Shaping a nanobody against an ArsR family regulator

The target is an ArsR family transcriptional regulator from Actinomycetes, possibly a single domain of the full protein. The site combines a patch of strand with neighbouring loops and short stretches of helix, and the binder is a 113-residue nanobody, numbered sequentially along its chain rather than by an antibody scheme. All the structures and outcomes here are computed predictions, untested at the bench.

Target sequence: MFPTPPTEAIDLVTVLKALADPARLSVVTRLSDGEYHPCTPDEYGLSLHKSTLSFHFKTLREAGVTSTLVEGRNHAVRLRREDLDARFPGFMTGILAAAGSPRPTA

Starting nanobody: QVQLQESGGGLVQAGGSLRLSCAASGNPSEADLMGWYRQAPGKEREFVAAIFRRGTADYADSVKGRFTISRDNAKNTVYLQMNSLKPEDTAVYYCASSLHSYWGQGTQVTVSS

The two are predicted to dock like this:
């Protein structure tokens, strides 16, 4: 398992670059409950080659957006929500709201 | 199906320790990744720690070095040892089968200053 940066080392520009992709936004949106999820394409509604999906998880992990836990062949990923909130108060809340594209009411 | 029952919560002074237990019953194959989450009043539920069957573990940065997750697979039980407790650790602590979204009812931990 590759390490993810400690909270104090998370860089805003690196995070913004990591989030600037439709697939990675879909991953982050699915992880918004803060729970661990499988690292499979179906979990995120993605139809991507294995190497492309692996690149997306690597990009998010190395930016400090996600944490990946690996035991044998079992891979699980979570959003580092509490760490991102501590580093950038309000930021992840705004990203998740925008990515959810709130529907107009009446 | 997995049923989860937490125990071990209570009132403790700052700097003190508590040990939480989570007994899992039902289908043990659905308890491979077990976790602890917590929710303080008026806050969203947040990750605390998780552990795979063979002991590979992860922790939230806020609890690293103070909390230890462990498991006894023969008893189908997961533990959270909480040392150097702070008032900020006050919350309801929930046990979860993380990949299957099974949750316990929670146990209250209150840390007084």
């Amino acid at each position: 398992m590759f390490p993810t940066p400690p909270t104090e080392a998370i860089d805003l520009v690196t995070v913004l670059k990591a989030l600037a992709d439709p697939a990675r936004l879909s991953v982050v949106t699915r992880l918004s409950d803060g729970e661990y999820h499988p690292c499979t394409p179906d979990e995120y509604g993605l139809s991507l080659h294995k190497s492309t999906l692996s690149f997306h998880f690597k990009t998010l992990r190395e930016a400090g957006v996600t944490s990946t836990l690996v035991e044998g062949r079992n891979h699980a990923v979570r959003l580092r929500r509490e760490d991102l909130d501590a580093r950038f108060p309000g930021f992840m809340t705004g990203i998740l709201a925008a990515a959810g594209s709130p529907r107009p009411t009446a | 199906q997995v049923q989860l029952q937490e125990s071990g919560g209570g009132l403790v002074q700052a700097g003190g320790s508590l040990r939480l237990s989570c007994a899992a019953s039902g289908n043990p194959s659905e308890a491979d990744l077990m976790g602890w989450y917590r929710q303080a009043p008026g806050k969203e539920r947040e990750f605390v720690a998780a552990i795979f069957r063979r002991g590979t573990a992860d922790y939230a940065d806020s609890v690293k070095g103070r909390f230890t997750i462990s498991r006894d697979n023969a008893k189908n039980t997961v533990y959270l040892q909480m040392n150097s407790l702070k008032p900020e650790d006050t919350a309801v602590y929930y046990c979860a089968s993380s990949l299957h979204s099974y949750w316990g009812q929670g146990t209250q931990v209150t840390v007084s200053s």

At the outset, the nanobody's CDR2 lies along the target's L69 to N74, while CDR3 meets the loop from E35 to P38. Framework residues also reach the target's R78, R81 and D83. Each step modifies the best design so far, which I call the template.

We begin with D32R in CDR1 and T56A in CDR2. The binder's D32 hydrogen bonds to the target's N74 but sits near the like-charged E71, while T56 packs on L69 and E71 and hydrogen bonds to E71. If both go ahead, the starting design is predicted to be outperformed, so the pair becomes the template. R32 keeps the bond to N74, and A56 keeps packing and a backbone bond with E71, although the binder's S101 loses its bond to E35. Relief of charge repulsion is a plausible reason, but neither substitution is tried alone.

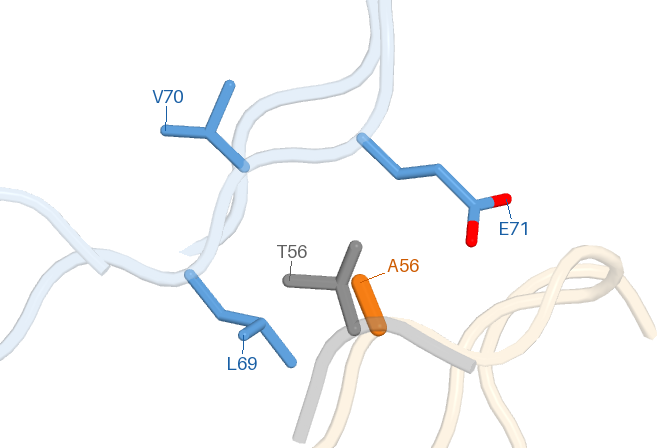
T56A beside the target's L69, V70 and E71, with the old side chain gray, the new one orange and target residues blue. Only one of the repeated predictions is pictured each time, with dashes for its possible hydrogen bonds; the text follows the consensus of the predictions, so the two can differ.

Next is R54Y in CDR2, where the arginine packs on the target's E71 and makes a backbone hydrogen bond to it. With tyrosine in place, the modelled target is engaged worse than by the template. Both contacts survive, and the binder's F52 even gains packing on A76, so the contacts do not explain the loss. Perhaps a neutral, bulky ring is a poorer neighbour for the glutamate.

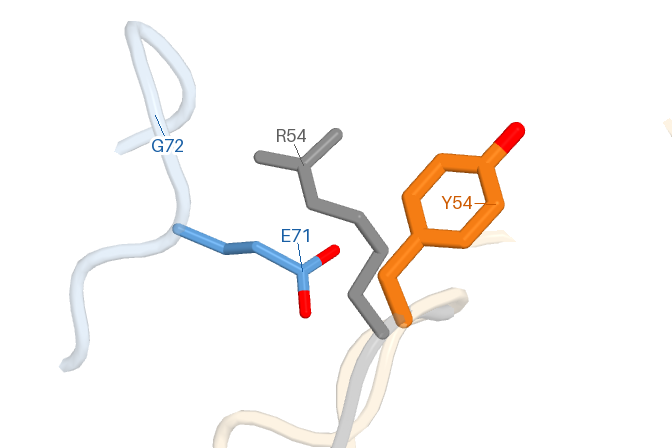
R54Y with the target's E71 and G72.

A56L then comes with S98R in CDR3. A56 lies against the target's E71, and S98 only grazes Y36. Predicted binding worsens sharply, and the complex has no reliable arrangement from which to read contacts. Leucine may crowd the strand, or arginine may sit badly beside the aromatic ring; this step cannot separate them.

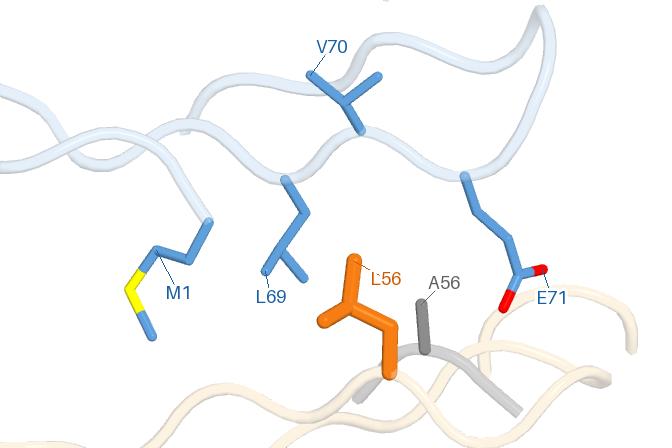
A56L with the target's M1, L69, V70 and E71.

S101T adds a methyl group to a CDR3 serine that just brushes the target's E35. Set against the template, the computed result is worse. T101 finds no consistent partner, and the binder's E46 stops packing on E82. The branched side chain may nudge the loop, though such slight contacts offer little explanation.

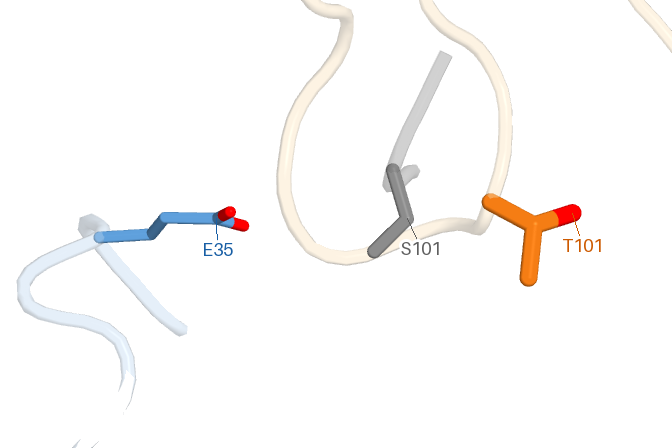
S101T with the target's E35.

R53D and R54V replace neighbouring CDR2 arginines. Both make backbone hydrogen bonds to the target's E71, and R54 also packs on it. If these go ahead, the template is expected to remain the better binder. V54 still packs, but the backbone bonds disappear and D53 puts negative charge near E71. Contacts shift elsewhere too, with more packing on E82 and the binder's R32 releasing N74. Repulsion could contribute, although the valine may share the blame.

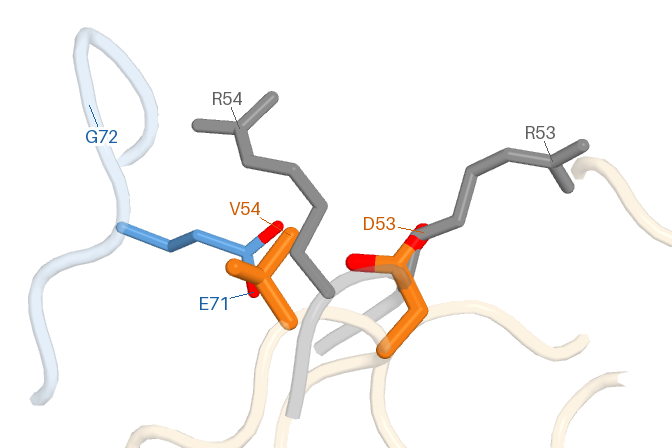
R53D and R54V with the target's E71 and G72.

Y59S removes a CDR2 ring at a position that hardly reaches the target's R78. With serine in place, the target is predicted to be engaged about as well as before, and the template stays. S59 is equally marginal, which suggests that this side chain contributes little to the interface.

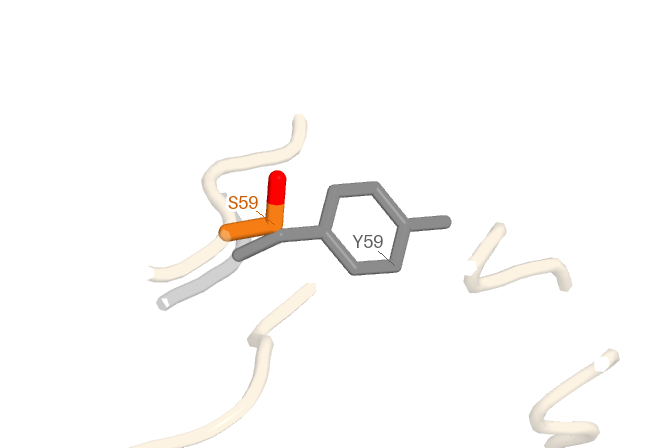
Y59S, with no target residue near enough to draw.

The next step joins G55I in CDR2 to L99F in CDR3. G55 makes a backbone hydrogen bond to the target's E71, and L99 packs on H37 and P38. Modelled binding worsens greatly. F99 actually spreads its contacts to Y36 and A76, but I55 has no lasting contact, and the binder's R32 and Y37 lose N74 and E35 respectively. Glycine allows backbone angles that isoleucine resists, so the CDR2 turn may be strained, but the larger ring could also be displacing the binder.

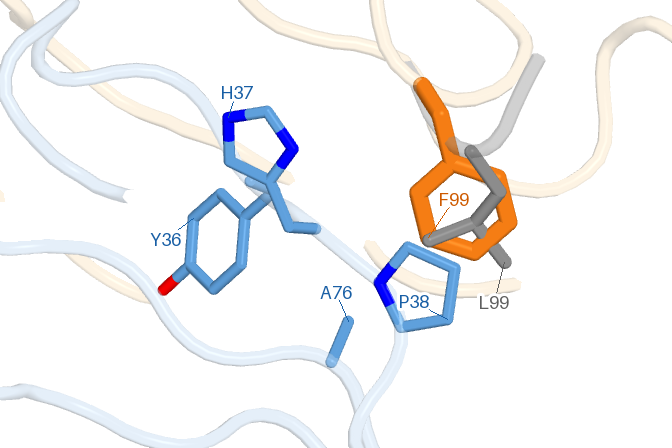
L99F with the target's Y36, H37, P38 and A76.

R54S returns to the arginine that packs on the target's E71 and bonds to it through the backbone. Compared with the template, the prediction comes out better, and the serine is carried forward. S54 preserves both interactions and adds a hydrogen bond to E71. The binder's Y37 now bonds to the backbone of G34, D58 bonds to S67, and A60 packs on E82, while the bonds from R32 to N74 and from G55 to E71 are lost. I infer that a small, well-placed hydroxyl suits this glutamate better than a long positive side chain. Tyrosine's hydroxyl would lie much farther out, and valine has none.

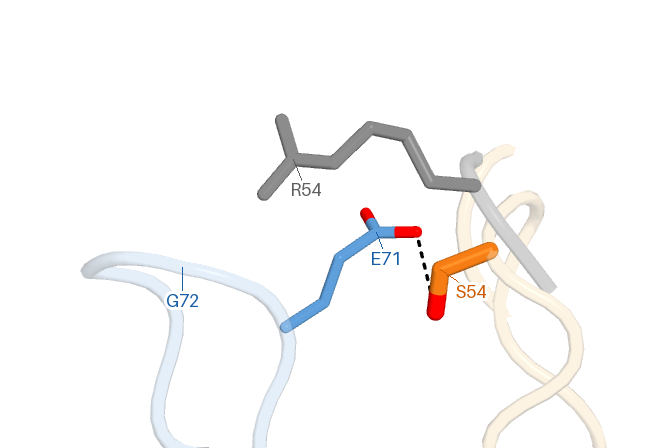
R54S with the target's E71 and G72.

L99P changes the CDR3 leucine, which in this template rests on the target's Y36, H37 and P38. If it goes ahead, the template is predicted to be by far the better binder. No dependable binding geometry emerges. Proline both shortens the side chain's reach and constrains the backbone, and either could unseat the loop.

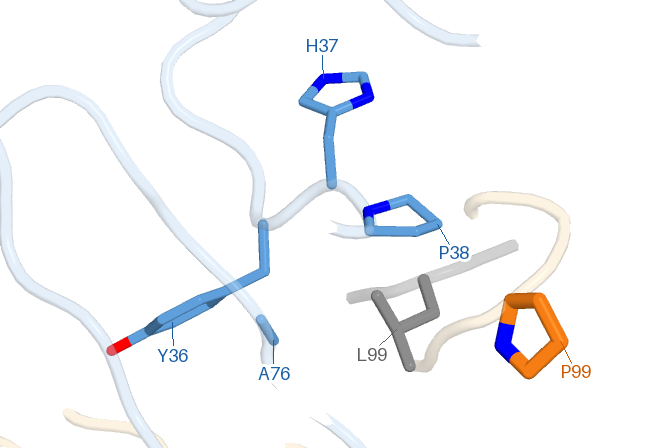
L99P with the target's Y36, H37, P38 and A76.

F52Y adds a hydroxyl to the CDR2 ring that packs on the target's L69, V70, E71 and N74. With tyrosine in place, computed engagement is far worse than the template's, and the binder cannot be placed with confidence. The ring probably fits closely, leaving neither room nor a suitable partner for an added polar group.

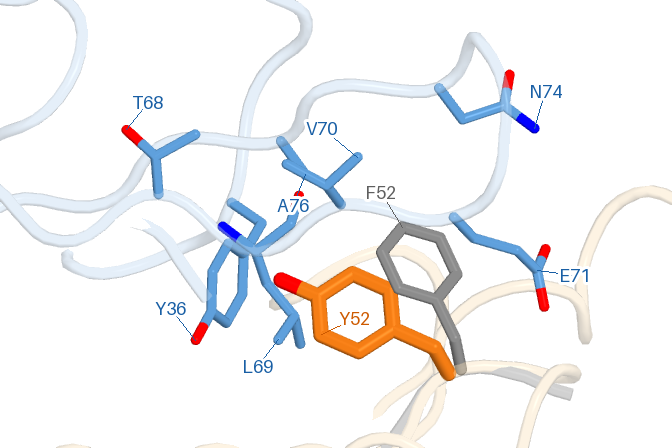
F52Y with target residues including Y36, L69, V70, E71 and N74.

A31L enlarges a CDR1 residue that has no persistent contact with the target. Predicted binding holds, and the template is unchanged. Leucine finds no partner either, and although the binder's D58 stops packing on Y36, position 31 itself appears to lie outside the interface.

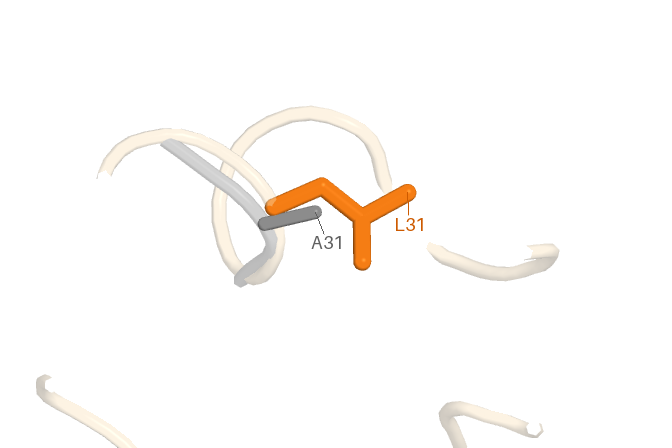
A31L, with no target residue within drawing range.

L99S puts a small polar residue in place of the leucine lying on the target's Y36, H37 and P38. Relative to the template, the modelled outcome is much worse. S99 keeps no steady hold on the target, and its neighbours shift: S98 leaves Y36 and S101 loses its bond to E35, while H100 comes to pack on E35. Taken with proline, this suggests that leucine's nonpolar reach seats CDR3. The phenylalanine variant gives no evidence that more bulk helps.

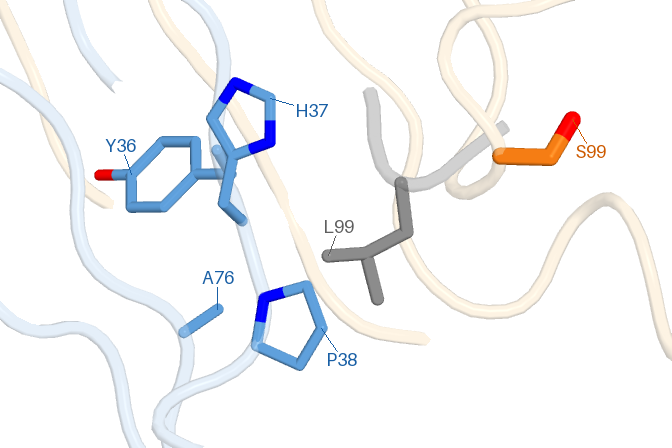
L99S with the target's Y36, H37, P38 and A76.

F52H and D58R alter CDR2 together. F52 covers the target's L69, V70, E71 and N74, while D58 packs on M1, Y36 and L69, hydrogen bonds to Y36 and S67, and forms a salt bridge with R78. If both go ahead, the template is expected to be much the better binder. The variant settles into no trustworthy pose. Histidine makes the ring smaller and more polar, and arginine would set a positive charge against R78; either might be enough.

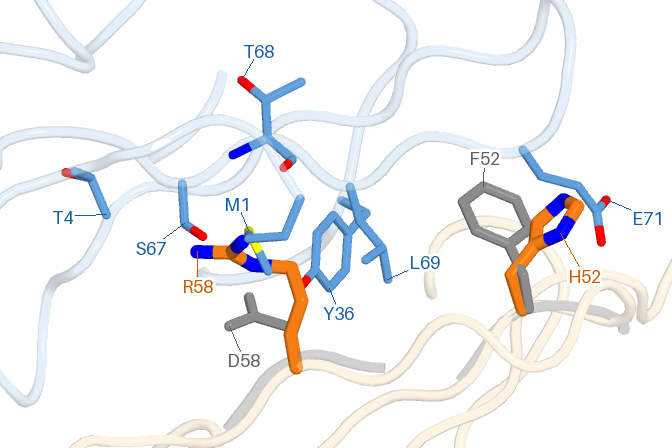
F52H and D58R with target residues including Y36, S67, L69 and E71.

R32K exchanges one positive CDR1 residue for another, at a point where the arginine forms a salt bridge with the target's E71. With lysine in place, predicted engagement is about level with the template, which keeps its arginine. K32 makes no regular contact, so that particular salt bridge seems dispensable. Simply avoiding an acid here may matter more.

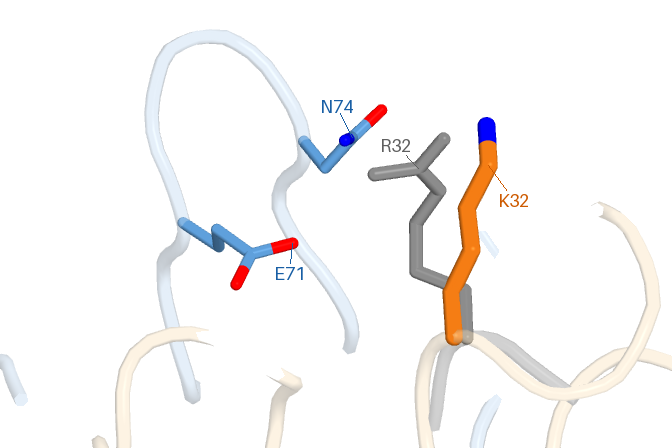
R32K with the target's E71 and N74.

S98L changes the CDR3 serine that now packs on the target's Y36. Computed binding improves, and this variant becomes the template. L98 packs on the same tyrosine, while the binder's D58 gives up its own packing there. With no new partner gained, the likely explanation is that leucine offers the ring a broader nonpolar surface. The earlier arginine was large too, but charged, and accompanied by another substitution.

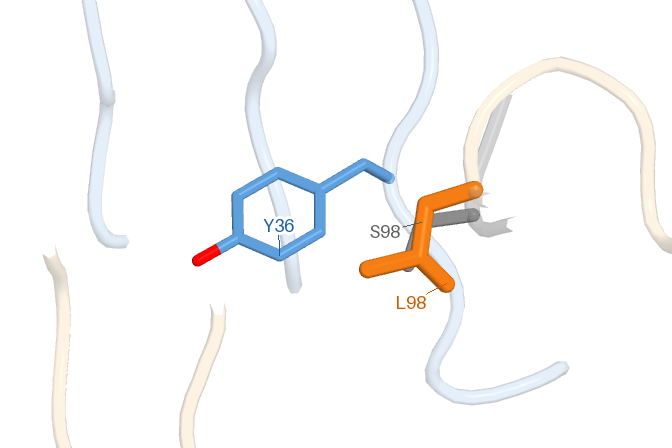
S98L with the target's Y36.

D58F replaces the CDR2 aspartate that hydrogen bonds to the target's Y36 and S67, packs on L69 and pairs with R78. Against the template, the prediction is far worse, with no convincing placement of the binder. Phenylalanine can supply neither the hydrogen bonds nor the charge, and it may also be too large.

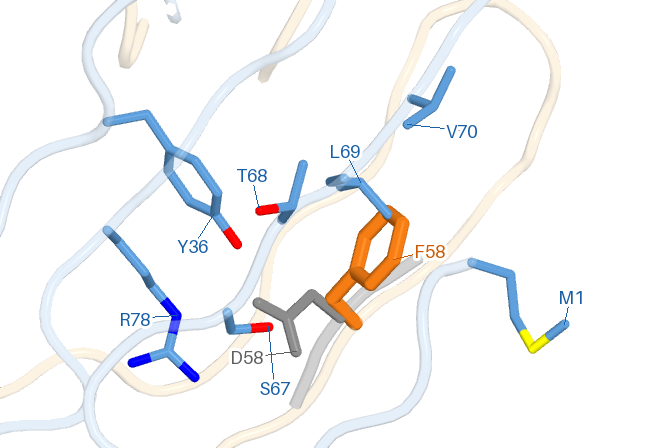
D58F with target residues including Y36, S67, L69 and R78.

D58V puts a smaller nonpolar residue in place of that same aspartate, with its polar links to the target's Y36, S67 and R78. If it goes ahead, the template is predicted to be the stronger binder by a wide margin. Again the pose is unresolved. Since valine is close to aspartate in size, lost polar chemistry is a likelier common cause than bulk.

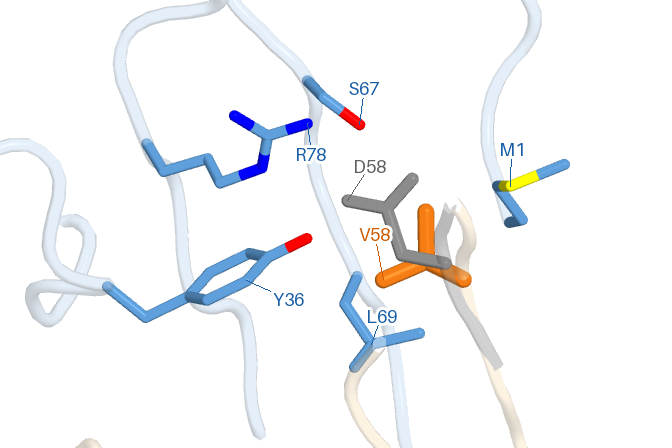
D58V with the target's M1, Y36, S67, L69 and R78.

D58N is combined with L98M. D58 ties together the target's Y36, S67 and R78 and rests on L69, while L98 packs on Y36. With both in place, modelled engagement is far worse than the template's. M98 still packs on Y36, but N58 loses the aspartate's polar partners, bonding instead to the backbones of M1 and V70 and packing on M1 and L69. Methionine's share is unknown, but the result fits the other variants at 58, all of which remove the negative charge.

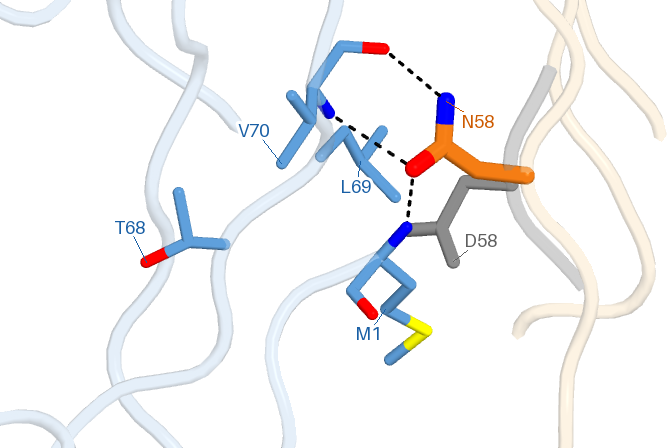
D58N with the target's M1, T68, L69 and V70.

The best design overall carries D32R, R54S, T56A and S98L. It is predicted to bind far better than the starting nanobody, and its interface is modelled with confidence.

Final nanobody: QVQLQESGGGLVQAGGSLRLSCAASGNPSEARLMGWYRQAPGKEREFVAAIFRSGAADYADSVKGRFTISRDNAKNTVYLQMNSLKPEDTAVYYCASLLHSYWGQGTQVTVSS

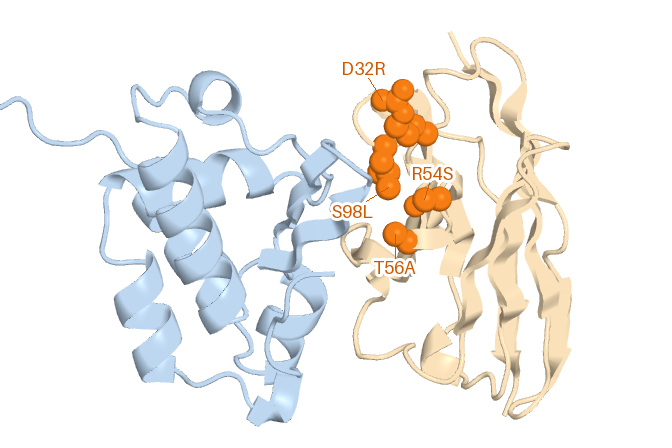
The final complex, with the target pale blue, the binder pale orange and side chains that differ from the start as orange spheres.

For this target, the predictions favor a binder built around D58, F52 and L99. Position 58 wants an aspartate to pair with the target's R78 and bond to Y36 and S67. Position 52 wants a plain phenyl ring against L69 to E71, and leucines at 98 and 99 suit the loop around Y36 and H37. Near the target's E71, the models favor serine at 54, the small glycine and alanine at 55 and 56, and no acid at 32 or 53, though the evidence beyond 54 comes from paired substitutions. Serine is preferred to threonine at 101, while 31 and 59 tolerate the changes tried. Above all, the predictions argue against removing the charge at 58, adding polarity at 52, or putting serine or proline at 99.